The target was a DUF3887 domain-containing protein from Flavobacteriales, or possibly one domain of it, and the binder was an antibody Fv.

Target sequence: MKTSIKILALMLMMITSCDMNTRLTTTELTEQVQEHILEKWEELYSEEELDEVELKSFILVHKSDNEYSGVLETIEYGEEYSYTVSVIYDGEYFSWEILY

Starting antibody: VH: EVQLQQSGPELVKPGASVKISCKASGYTFTGAFMNWVKQSHGKNLEWIGLIVPRSGYTRYNQKFKGKATLTVDKSSRTAYMELLSLTSEDSAVYYCARQRPAIFGLDVWGAGTTVTVSS VL: DIQMTQTTSSLSASLGDRVTISCRASQDIRNVLHWYQQKPDGTVNLLIFYTSSLASGVPSRFSGSGSGTDYSLTISNLEQEDIATYFCQQTFTYPATFGGGTKLEIK

Modelled complex:
């Protein structure tokens, strides 16, 4: 999995580069997860497939320990959608999962 | 309720062509991709391609270029697949399936259209 | 093309059992892996997308996991309605490709 491994490695570098001693804030994590979601779409879809796909908003709430819950809002070819997103973040690595 | 209603079974001769329809309801037709999948011998699934109904953009599995042509009619909310120069290897069940960009998978499937090619 | 292999083509289990169905990719697919259920009447449903995300309306007794080249679908507390053939699909690289399917039967 070339691109995901590169993205995860890049995110690891960015996380460790941003603050060697401090866990990312929820706001900082939100921005990084959002960027990763957009990069995944661009990796998997052509420009023509994404032409009318837009990330409208993404918000995270810290639930407990390493668990975060988010809401991803999109406009997909004129239709608005809202997705729950589960994010796990241990201070060094994060992963995200859209719940449908 | 989201539904994909496919046209009925087709019995055709070798060398002929067939056009299968897939009528969408319960969602905005131009708001998602439409995929086509072949199932041979009740087992093997093969992705044929997709069409973006808003623009008409298509992407094909190279194996099916020249065999399948995907189109849409936005006014009737119907996707079509035409299969050309039929042989016995084209005998299969063909599914249409919706894909929303954020989901990556095929979240709604039609019931399938059986195509039988016989002499 | 990425080949998807489900080495178990048929699996027999009892009601209430926990079963695991495996799917292996010929190369890393970075978790872009989906699971479908095809009922005996031909009806196909999305169960799991992106390795582990449950599709709408799918019971929590279904779960998915894996990474790299190795993925699995787990069904806990098997029910009669789970009689079906289960297919994996990768959409990491076009053309999207499917596994050969695993037919689940209940004794």
């Amino acid at each position: 999995m070339k691109t995901s491994i590169k993205i995860l490695a890049l995110m690891l570098m960015m996380i460790t580069s941003c603050d060697m001693n401090t866990r990312l804030t929820t706001t900082e994590l939100t921005e990084q997860v959002q960027e990763h979601i957009l990069e995944k779409w661009e990796e998997l879809y052509s420009e023509e497939e994404l032409d009318e796909v837009e990330l409208k908003s993404f918000i995270l709430v810290h639930k407990s320990d390493n668990e975060y819950s988010g809401v991803l809002e999109t406009i997909e070819y004129g239709e608005e959608y809202s997705y729950t997103v589960s994010v796990i973040y241990d201070g060094e690595y994060f992963s995200w999962e859209i719940l449908y | 309720e989201v539904q994909l209603q496919q046209s009925g079974p087709e019995l055709v001769k070798p060398g002929a062509s067939v056009k299968i329809s897939c009528k969408a309801s319960g969602y905005t037709f131009t708001g998602a991709f439409m995929n086509w999948v072949k199932q041979s011998h009740g087992k093997n699934l093969e992705w044929i391609g997709l069409i973006v109904p808003r623009s008409g953009y298509t992407r094909y599995n190279q194996k099916f270029k020249g065999k399948a042509t995907l189109t849409v009619d936005k006014s009737s909310r119907t996707a079509y697949m035409e299969l050309l120069s039929l042989t016995s290897e084209d005998s299969a069940v063909y599914y249409c399936a919706r894909q929303r960009p954020a989901i990556f998978g095929l979240d709604v499937w039609g019931a399938g259209t059986t195509v039988t090619v016989s002499s | 093309d990425i080949q998807m292999t489900q080495t178990t083509s048929s699996l027999s289990a009892s009601l209430g059992d926990r079963v695991t169905i495996s799917c292996r990719a010929s190369q890393d697919i970075r978790n872009v892996l989906h699971w479908y259920q095809q009922k005996p009447d031909g009806t196909v449903n999305l169960l799991i997308f992106y390795t582990s995300s449950l599709a709408s309306g799918v019971p929590s007794r279904f779960s998915g996991s894996g990474s790299g080249t190795d993925y699995s679908l787990t069904i806990s507390n098997l029910e009669q309605e789970d009689i079906a053939t289960y297919f994996c699909q990768q959409t990491f690289t076009y053309p999207a490709t499917f596994g050969g399917g695993t037919k689940l039967e209940i004794k």

The target's site spread over helices, strands and loops, mixing glutamates such as Glu43, Glu49 and Glu76 with the rings of Trp41, Tyr45, Tyr77, Tyr83 and Tyr100. All structures and outcomes here were computed, and none was checked by experiment. Residues are numbered sequentially along each chain. Each variant was built on, and compared with, the best design so far, called the parent sequence.

## Variant 1

Swapping heavy-chain Val52 to Leu and Arg59 to Thr gave a far poorer predicted binder. In CDR-H2, Val52 had rested against target Glu49 and Tyr77, while Arg59 formed a salt bridge with Glu49. The variant could not be placed reliably. Threonine cannot replace that positive charge, though either swap might have been responsible.

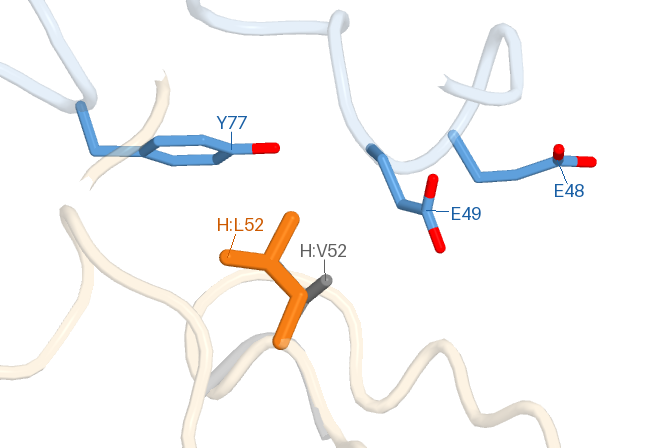
Heavy-chain Val52 to Leu, overlaid on the parent's pose near target Glu48, Glu49 and Tyr77, with the old side chain gray, the new one orange and the target blue. The close-ups each come from a single predicted structure, whose polar contacts are dashed; only those that persist from model to model count as bonds in the text.

## Variant 2

With light-chain Tyr50 to Asp, predicted affinity increased greatly. This CDR-L2 tyrosine had packed against target Trp96. The aspartate instead formed a salt bridge with target Lys40, which also gained a contact with heavy-chain Phe104. Even on an acidic target, a negative charge apparently paid off beside a lysine. This became the parent sequence.

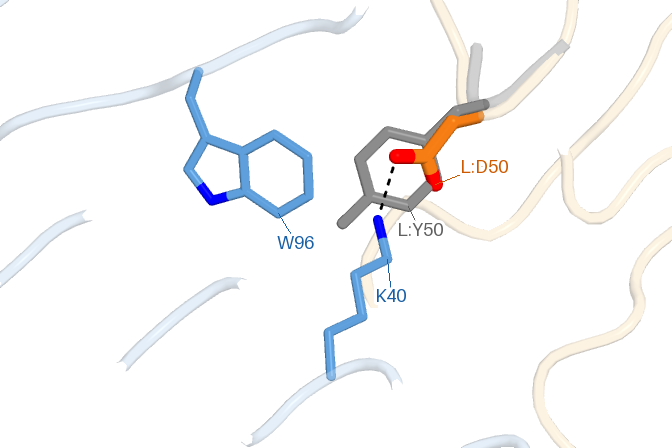
Light-chain Tyr50 to Asp, with target Lys40 and Trp96.

## Variant 3

Heavy-chain Phe33 to His and Arg100 to Lys, together with light-chain Ser52 to Asn, came out far behind in the prediction. Phe33 had lain against target Tyr45, Glu49 and Tyr77. Arg100 had hydrogen-bonded to target Tyr83 and Tyr100, and Ser52 to target Glu97. No dependable pose emerged, so the damage could not be traced to one swap.

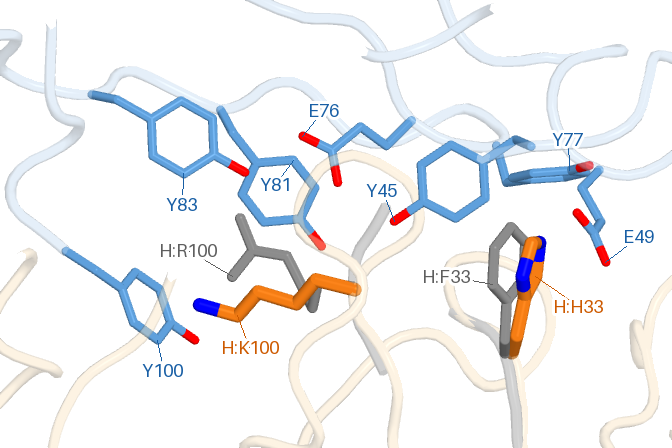
Heavy-chain Arg100 to Lys and Phe33 to His, overlaid on the parent's pose among target Tyr45, Glu49, Tyr77, Tyr83 and Tyr100.

## Variant 4

On its own, heavy-chain Phe33 to Val ranked worse. The smaller CDR-H1 side chain still touched target Tyr77 but no longer reached Tyr45 or Glu49. Heavy-chain Arg59 also lost its salt bridge to Glu49, and new hydrogen bonds elsewhere did not compensate. The ring's breadth probably helped hold this patch together.

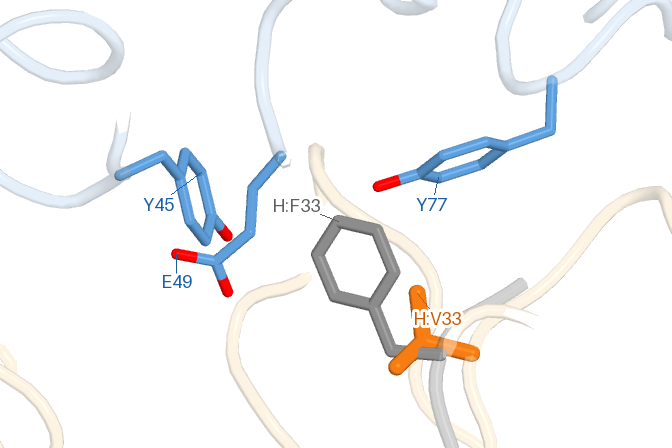
Heavy-chain Phe33 to Val, with target Tyr45, Glu49 and Tyr77.

## Variant 5

Light-chain Val32 to Ile ranked far worse. Both side chains packed against target Leu44 from CDR-L1, although light-chain Phe92 lost touch with target Glu43. The extra carbon may have crowded a snug spot, but the contacts hardly explained so large a drop.

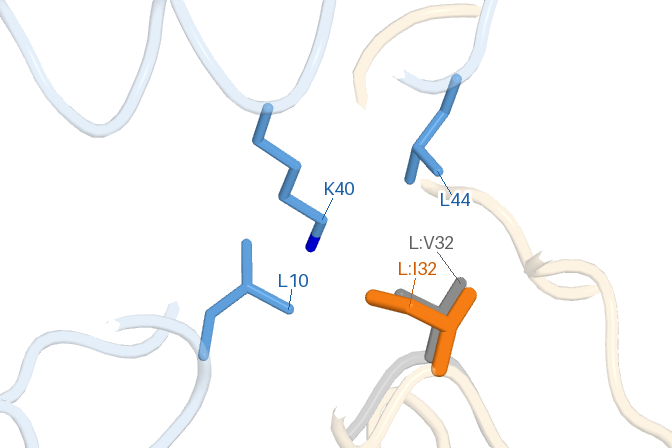
Light-chain Val32 to Ile, with target Leu10, Lys40 and Leu44.

## Variant 6

Predicted affinity decreased sharply with heavy-chain Pro101 to Asn. The CDR-H3 proline had packed against target Val53 and Glu76, with its backbone hydrogen-bonded to target Tyr45. The variant had no convincing pose, perhaps because polar, flexible asparagine could not hold the loop's shape.

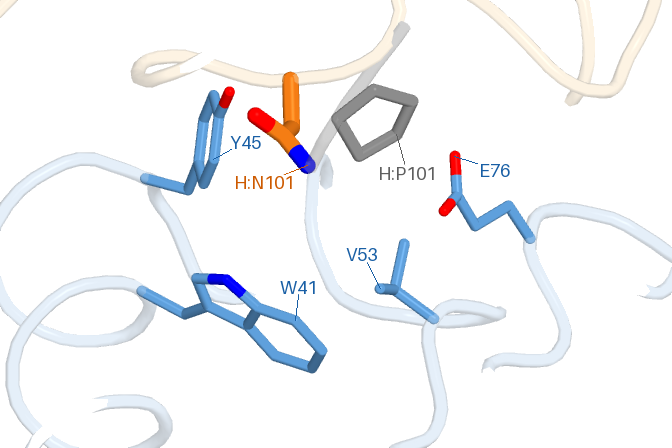
Heavy-chain Pro101 to Asn, overlaid on the parent's pose near target Trp41, Tyr45, Val53 and Glu76.

## Variant 7

Next door, heavy-chain Arg100 to Phe also made a far poorer predicted binder. Arginine had lain against target Tyr81 and Tyr83 while hydrogen-bonding to Tyr83 and Tyr100. Phenylalanine can pack but has no charge or hydrogen-bond donor in its side chain, which may be why no reliable pose was found.

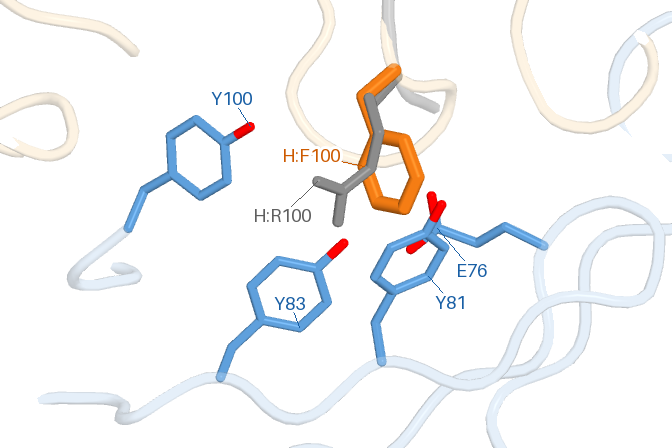
Heavy-chain Arg100 to Phe, overlaid on the parent's pose near target Glu76, Tyr81, Tyr83 and Tyr100.

## Variant 8

Heavy-chain Arg98 to Tyr came out behind in the prediction. At the base of CDR-H3, arginine had only grazed target Tyr100, and tyrosine made no lasting contact. Direct contacts did not explain the loss; the arginine may have supported the loop or complemented the target's negative charge.

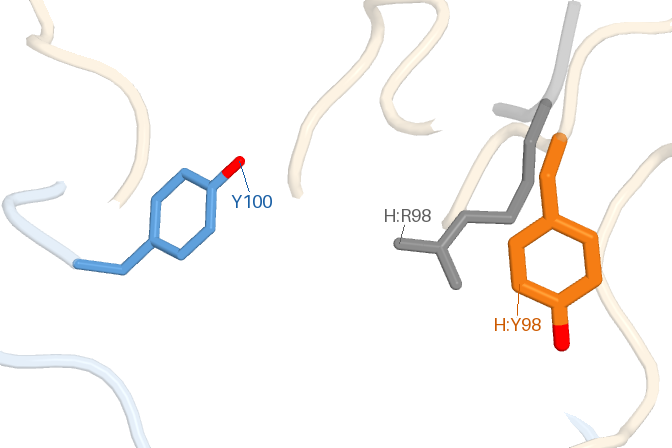
Heavy-chain Arg98 to Tyr, with target Tyr100.

## Variant 9

Heavy-chain Arg54 to Ser and Phe104 to Pro, combined with light-chain Phe49 to Ile, ranked better. Ser54 replaced a salt bridge to target Glu52 with a hydrogen bond and stayed against Tyr77. Pro104 gave up phenylalanine's packing on target Lys40, Trp41, Leu44 and Tyr45. Framework Ile49 kept target Tyr100 but lost Ile98.

Meanwhile, heavy-chain Pro101 gained contact with target Tyr77, and heavy-chain Ala102 with target Trp41, while hydrogen bonds to target Tyr45 disappeared. Smaller side chains may have let CDR-H3 settle differently, though no swap could be credited alone. All three entered the parent sequence.

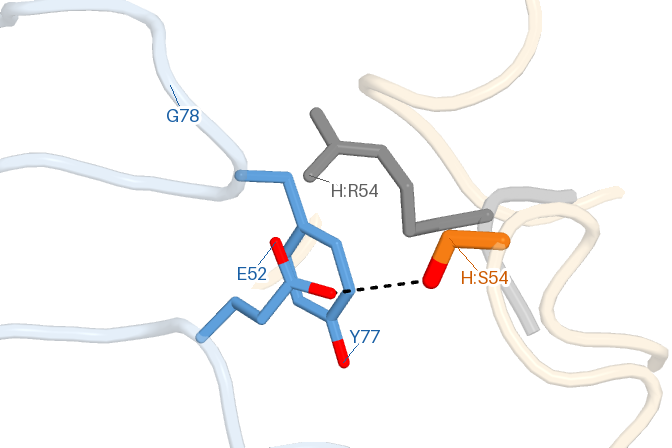
Heavy-chain Arg54 to Ser, with target Glu52, Tyr77 and Gly78.

## Variant 10

Pairing heavy-chain Gly31 to Phe with light-chain Val32 to Ile greatly decreased predicted affinity. Gly31 had only brushed target Glu76 and Tyr77, while Val32 sat against target Leu44. The variant's placement was uncertain. Ile32 had already fared badly alone, so this said little about Phe31.

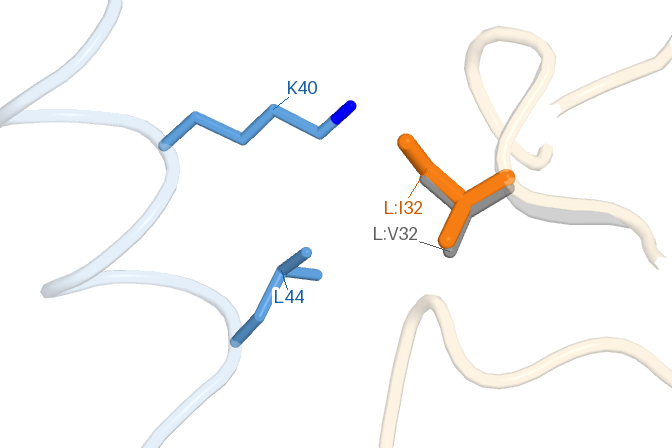
Light-chain Val32 to Ile, overlaid on the parent's pose near target Lys40 and Leu44.

## Variant 11

Light-chain Arg30 to His ranked about the same. This CDR-L1 position exchanged a salt bridge to target Glu43 for packing against target Leu8. Either the bridge contributed little or the new contact offset its loss. The parent sequence kept arginine.

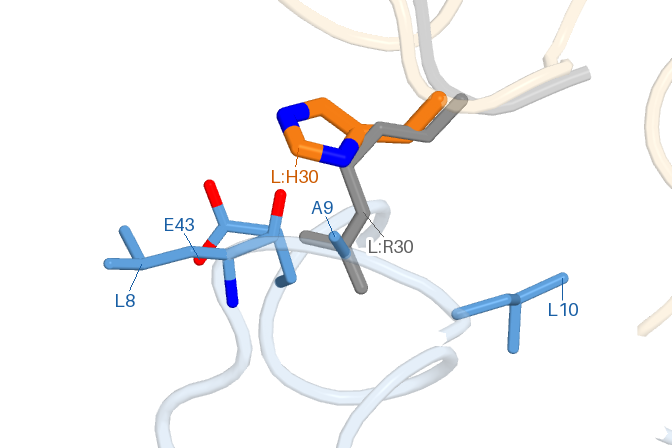
Light-chain Arg30 to His, with target Leu8, Ala9, Leu10 and Glu43.

## Variant 12

Heavy-chain Arg59 to Gln and Ile103 to Trp, plus light-chain Ile49 to Leu, ranked far worse. No trustworthy pose remained. Glutamine removed the charge paired with target Glu49, and tryptophan added bulk where Ile103 had fitted against target Tyr83 and Tyr100. Leucine reshaped another neighbor of Tyr100. Any of these could have contributed.

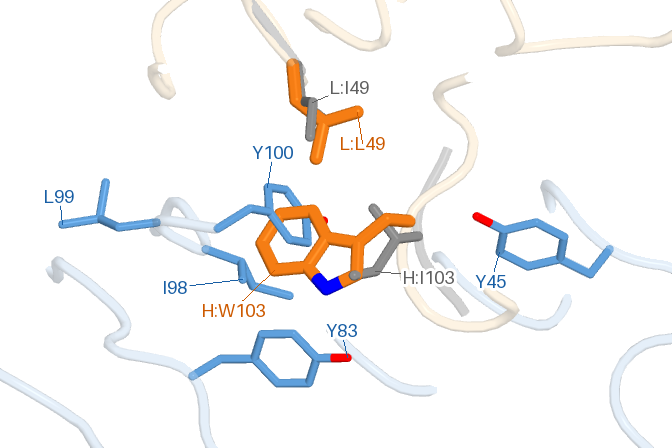
Heavy-chain Ile103 to Trp and light-chain Ile49 to Leu, overlaid on the parent's pose near target Tyr83, Ile98 and Tyr100.

## Variant 13

Heavy-chain Gly31 to Ser with Ile103 to Val came out ahead in the prediction. Serine reached target Glu79, where glycine had no side chain to offer. Valine preserved the packing on target Tyr83 and Tyr100, and heavy-chain Pro104 now rested against Tyr100 too. The added contact, a closer fit, or both may have helped. This became the parent sequence.

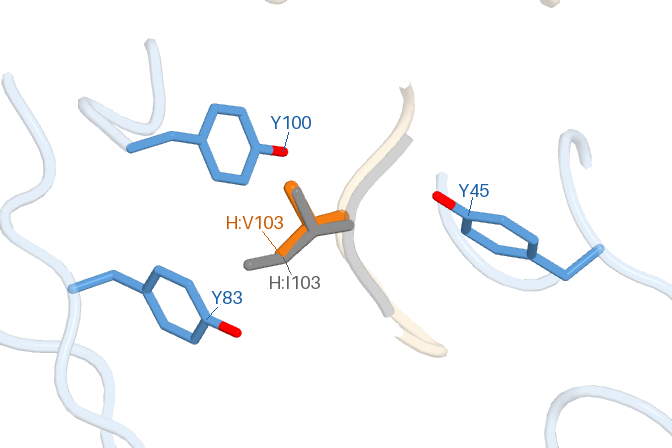
Heavy-chain Ile103 to Val, with target Tyr45, Tyr83 and Tyr100.

## Variant 14

Heavy-chain Ser31 to Gly, Phe33 to Asn and Val103 to Ile produced a far poorer predicted binder. Gly31 lost target Glu79, Ile103 retained the same tyrosine partners, and Asn33 scarcely reached target Glu49 and Tyr77. The pose shifted, and heavy-chain Arg59 lost its salt bridge. Two swaps merely undid the previous gain, so the missing ring probably deepened the drop.

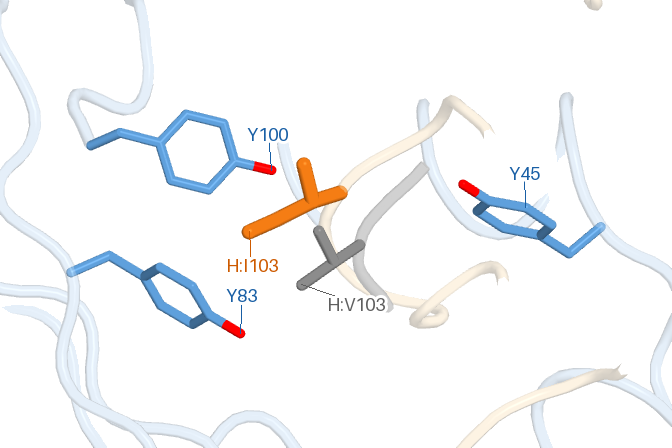
Heavy-chain Val103 to Ile, with target Tyr45, Tyr83 and Tyr100.

## Variant 15

Tried alone on this newer parent sequence, heavy-chain Phe33 to Val ranked far worse. Valine again kept target Tyr77 and lost Glu49. The antibody shifted, breaking the salt bridge from heavy-chain Arg59 to Glu49. As before, the ring seemed to support contacts beyond its own.

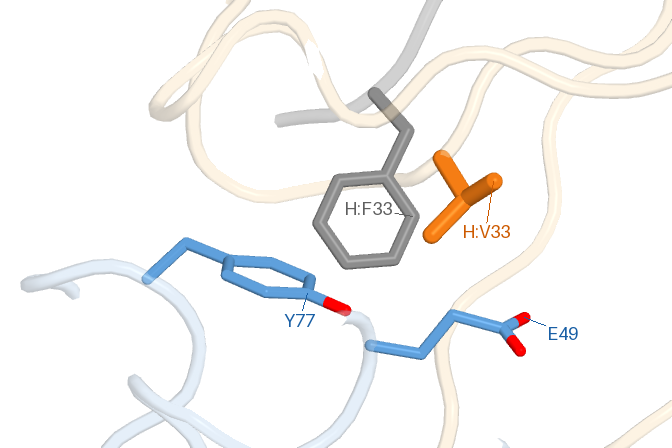
Heavy-chain Phe33 to Val, with target Glu49 and Tyr77.

## Variant 16

Heavy-chain Val52 to Ile left predicted affinity essentially unchanged. Isoleucine reached beyond target Tyr77 to Glu48 and Glu49, but heavy-chain Leu50 and Tyr57 lost their packing on Glu49. Gains and losses apparently canceled, and valine stayed.

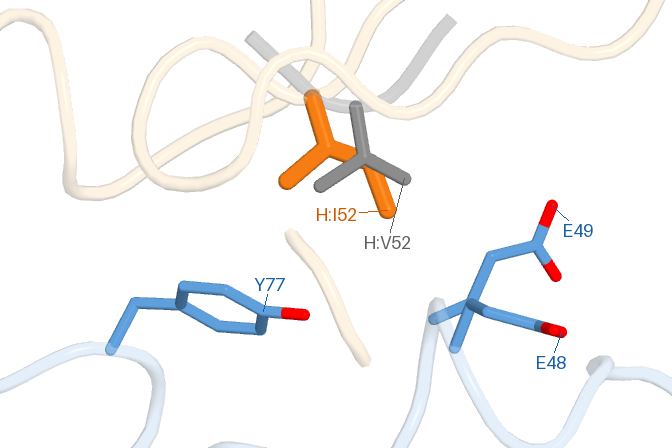
Heavy-chain Val52 to Ile, with target Glu48, Glu49 and Tyr77.

## Variant 17

Heavy-chain Arg59 to Gln, with light-chain Asp28 to Leu and Ile49 to Leu, came out far behind in the prediction. Asp28 had made no stable target contact, whereas Arg59 paired with target Glu49 and Ile49 touched target Tyr100. Again the pose was unresolved. The lost salt bridge was a plausible cause, but Leu49 had also appeared in variant 12.

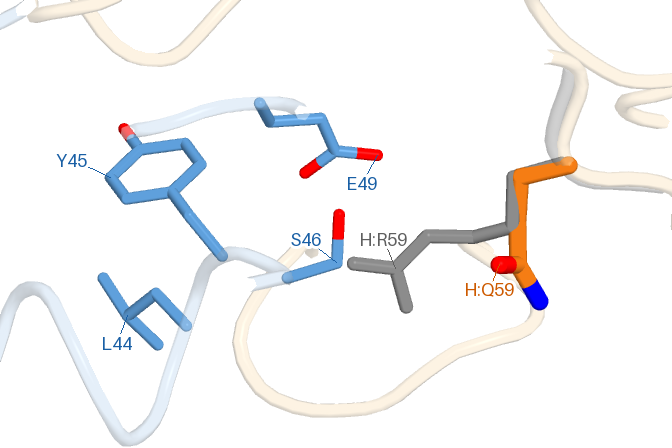
Heavy-chain Arg59 to Gln, overlaid on the parent's pose near target Leu44, Tyr45, Ser46 and Glu49.

## Variant 18

Light-chain Leu54 to Arg ranked level with the parent sequence and was not kept. Both CDR-L2 side chains only skimmed target Tyr100, so the added charge seemingly found no useful partner.

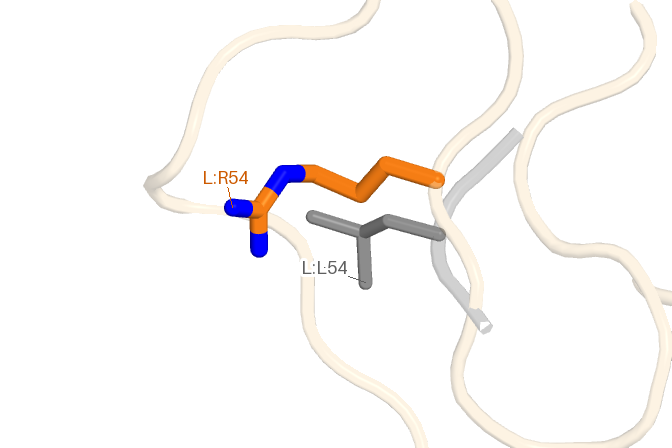
Light-chain Leu54 to Arg, with no target residue close enough to be drawn.

## The resulting design

Variant 13 was the best overall, ranking far better than the start, with a confidently predicted interface. It carried heavy-chain Gly31 to Ser, Arg54 to Ser, Ile103 to Val and Phe104 to Pro, plus light-chain Phe49 to Ile and Tyr50 to Asp.

Final antibody: VH: EVQLQQSGPELVKPGASVKISCKASGYTFTSAFMNWVKQSHGKNLEWIGLIVPSSGYTRYNQKFKGKATLTVDKSSRTAYMELLSLTSEDSAVYYCARQRPAVPGLDVWGAGTTVTVSS VL: DIQMTQTTSSLSASLGDRVTISCRASQDIRNVLHWYQQKPDGTVNLLIIDTSSLASGVPSRFSGSGSGTDYSLTISNLEQEDIATYFCQQTFTYPATFGGGTKLEIK

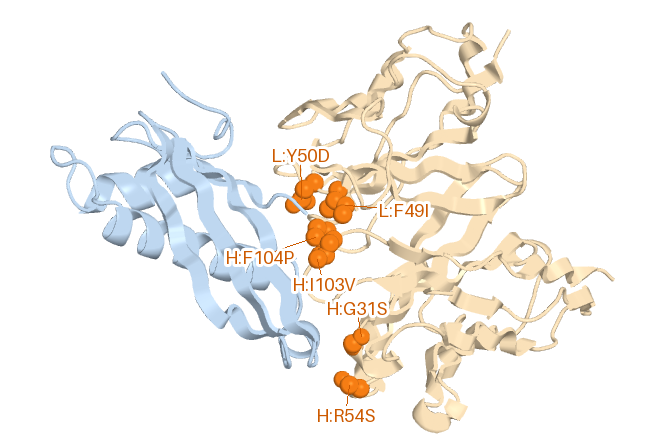
The whole final complex, with the target pale blue, the antibody pale orange and side chains that differ from the start as orange spheres.

## What the predictions favored

The predictions favored charges placed beside specific partners. Light-chain Asp50 facing target Lys40 was the clearest gain. Heavy-chain Arg100 ended up paired with target Glu76 and hydrogen-bonded to Tyr83. Heavy-chain Arg59 facing target Glu49 also looked worth keeping, although it was never swapped alone.

For packing, they favored a phenylalanine ring at heavy-chain 33 against target Glu49 and Tyr77, proline at heavy-chain 101, and compact valine at light-chain 32 against target Leu44. Around target Tyr100, modest nonpolar residues did well in combination: heavy-chain Val103 and Pro104, and light-chain Ile49. Serines at heavy-chain 31 and 54 likewise arrived with other swaps, while heavy-chain 52 and light-chain 30 and 54 tolerated some change.

The predictions argued against shrinking heavy-chain Phe33, enlarging light-chain Val32, replacing heavy-chain Pro101 with asparagine, or trading heavy-chain Arg98 or Arg100 for an aromatic ring.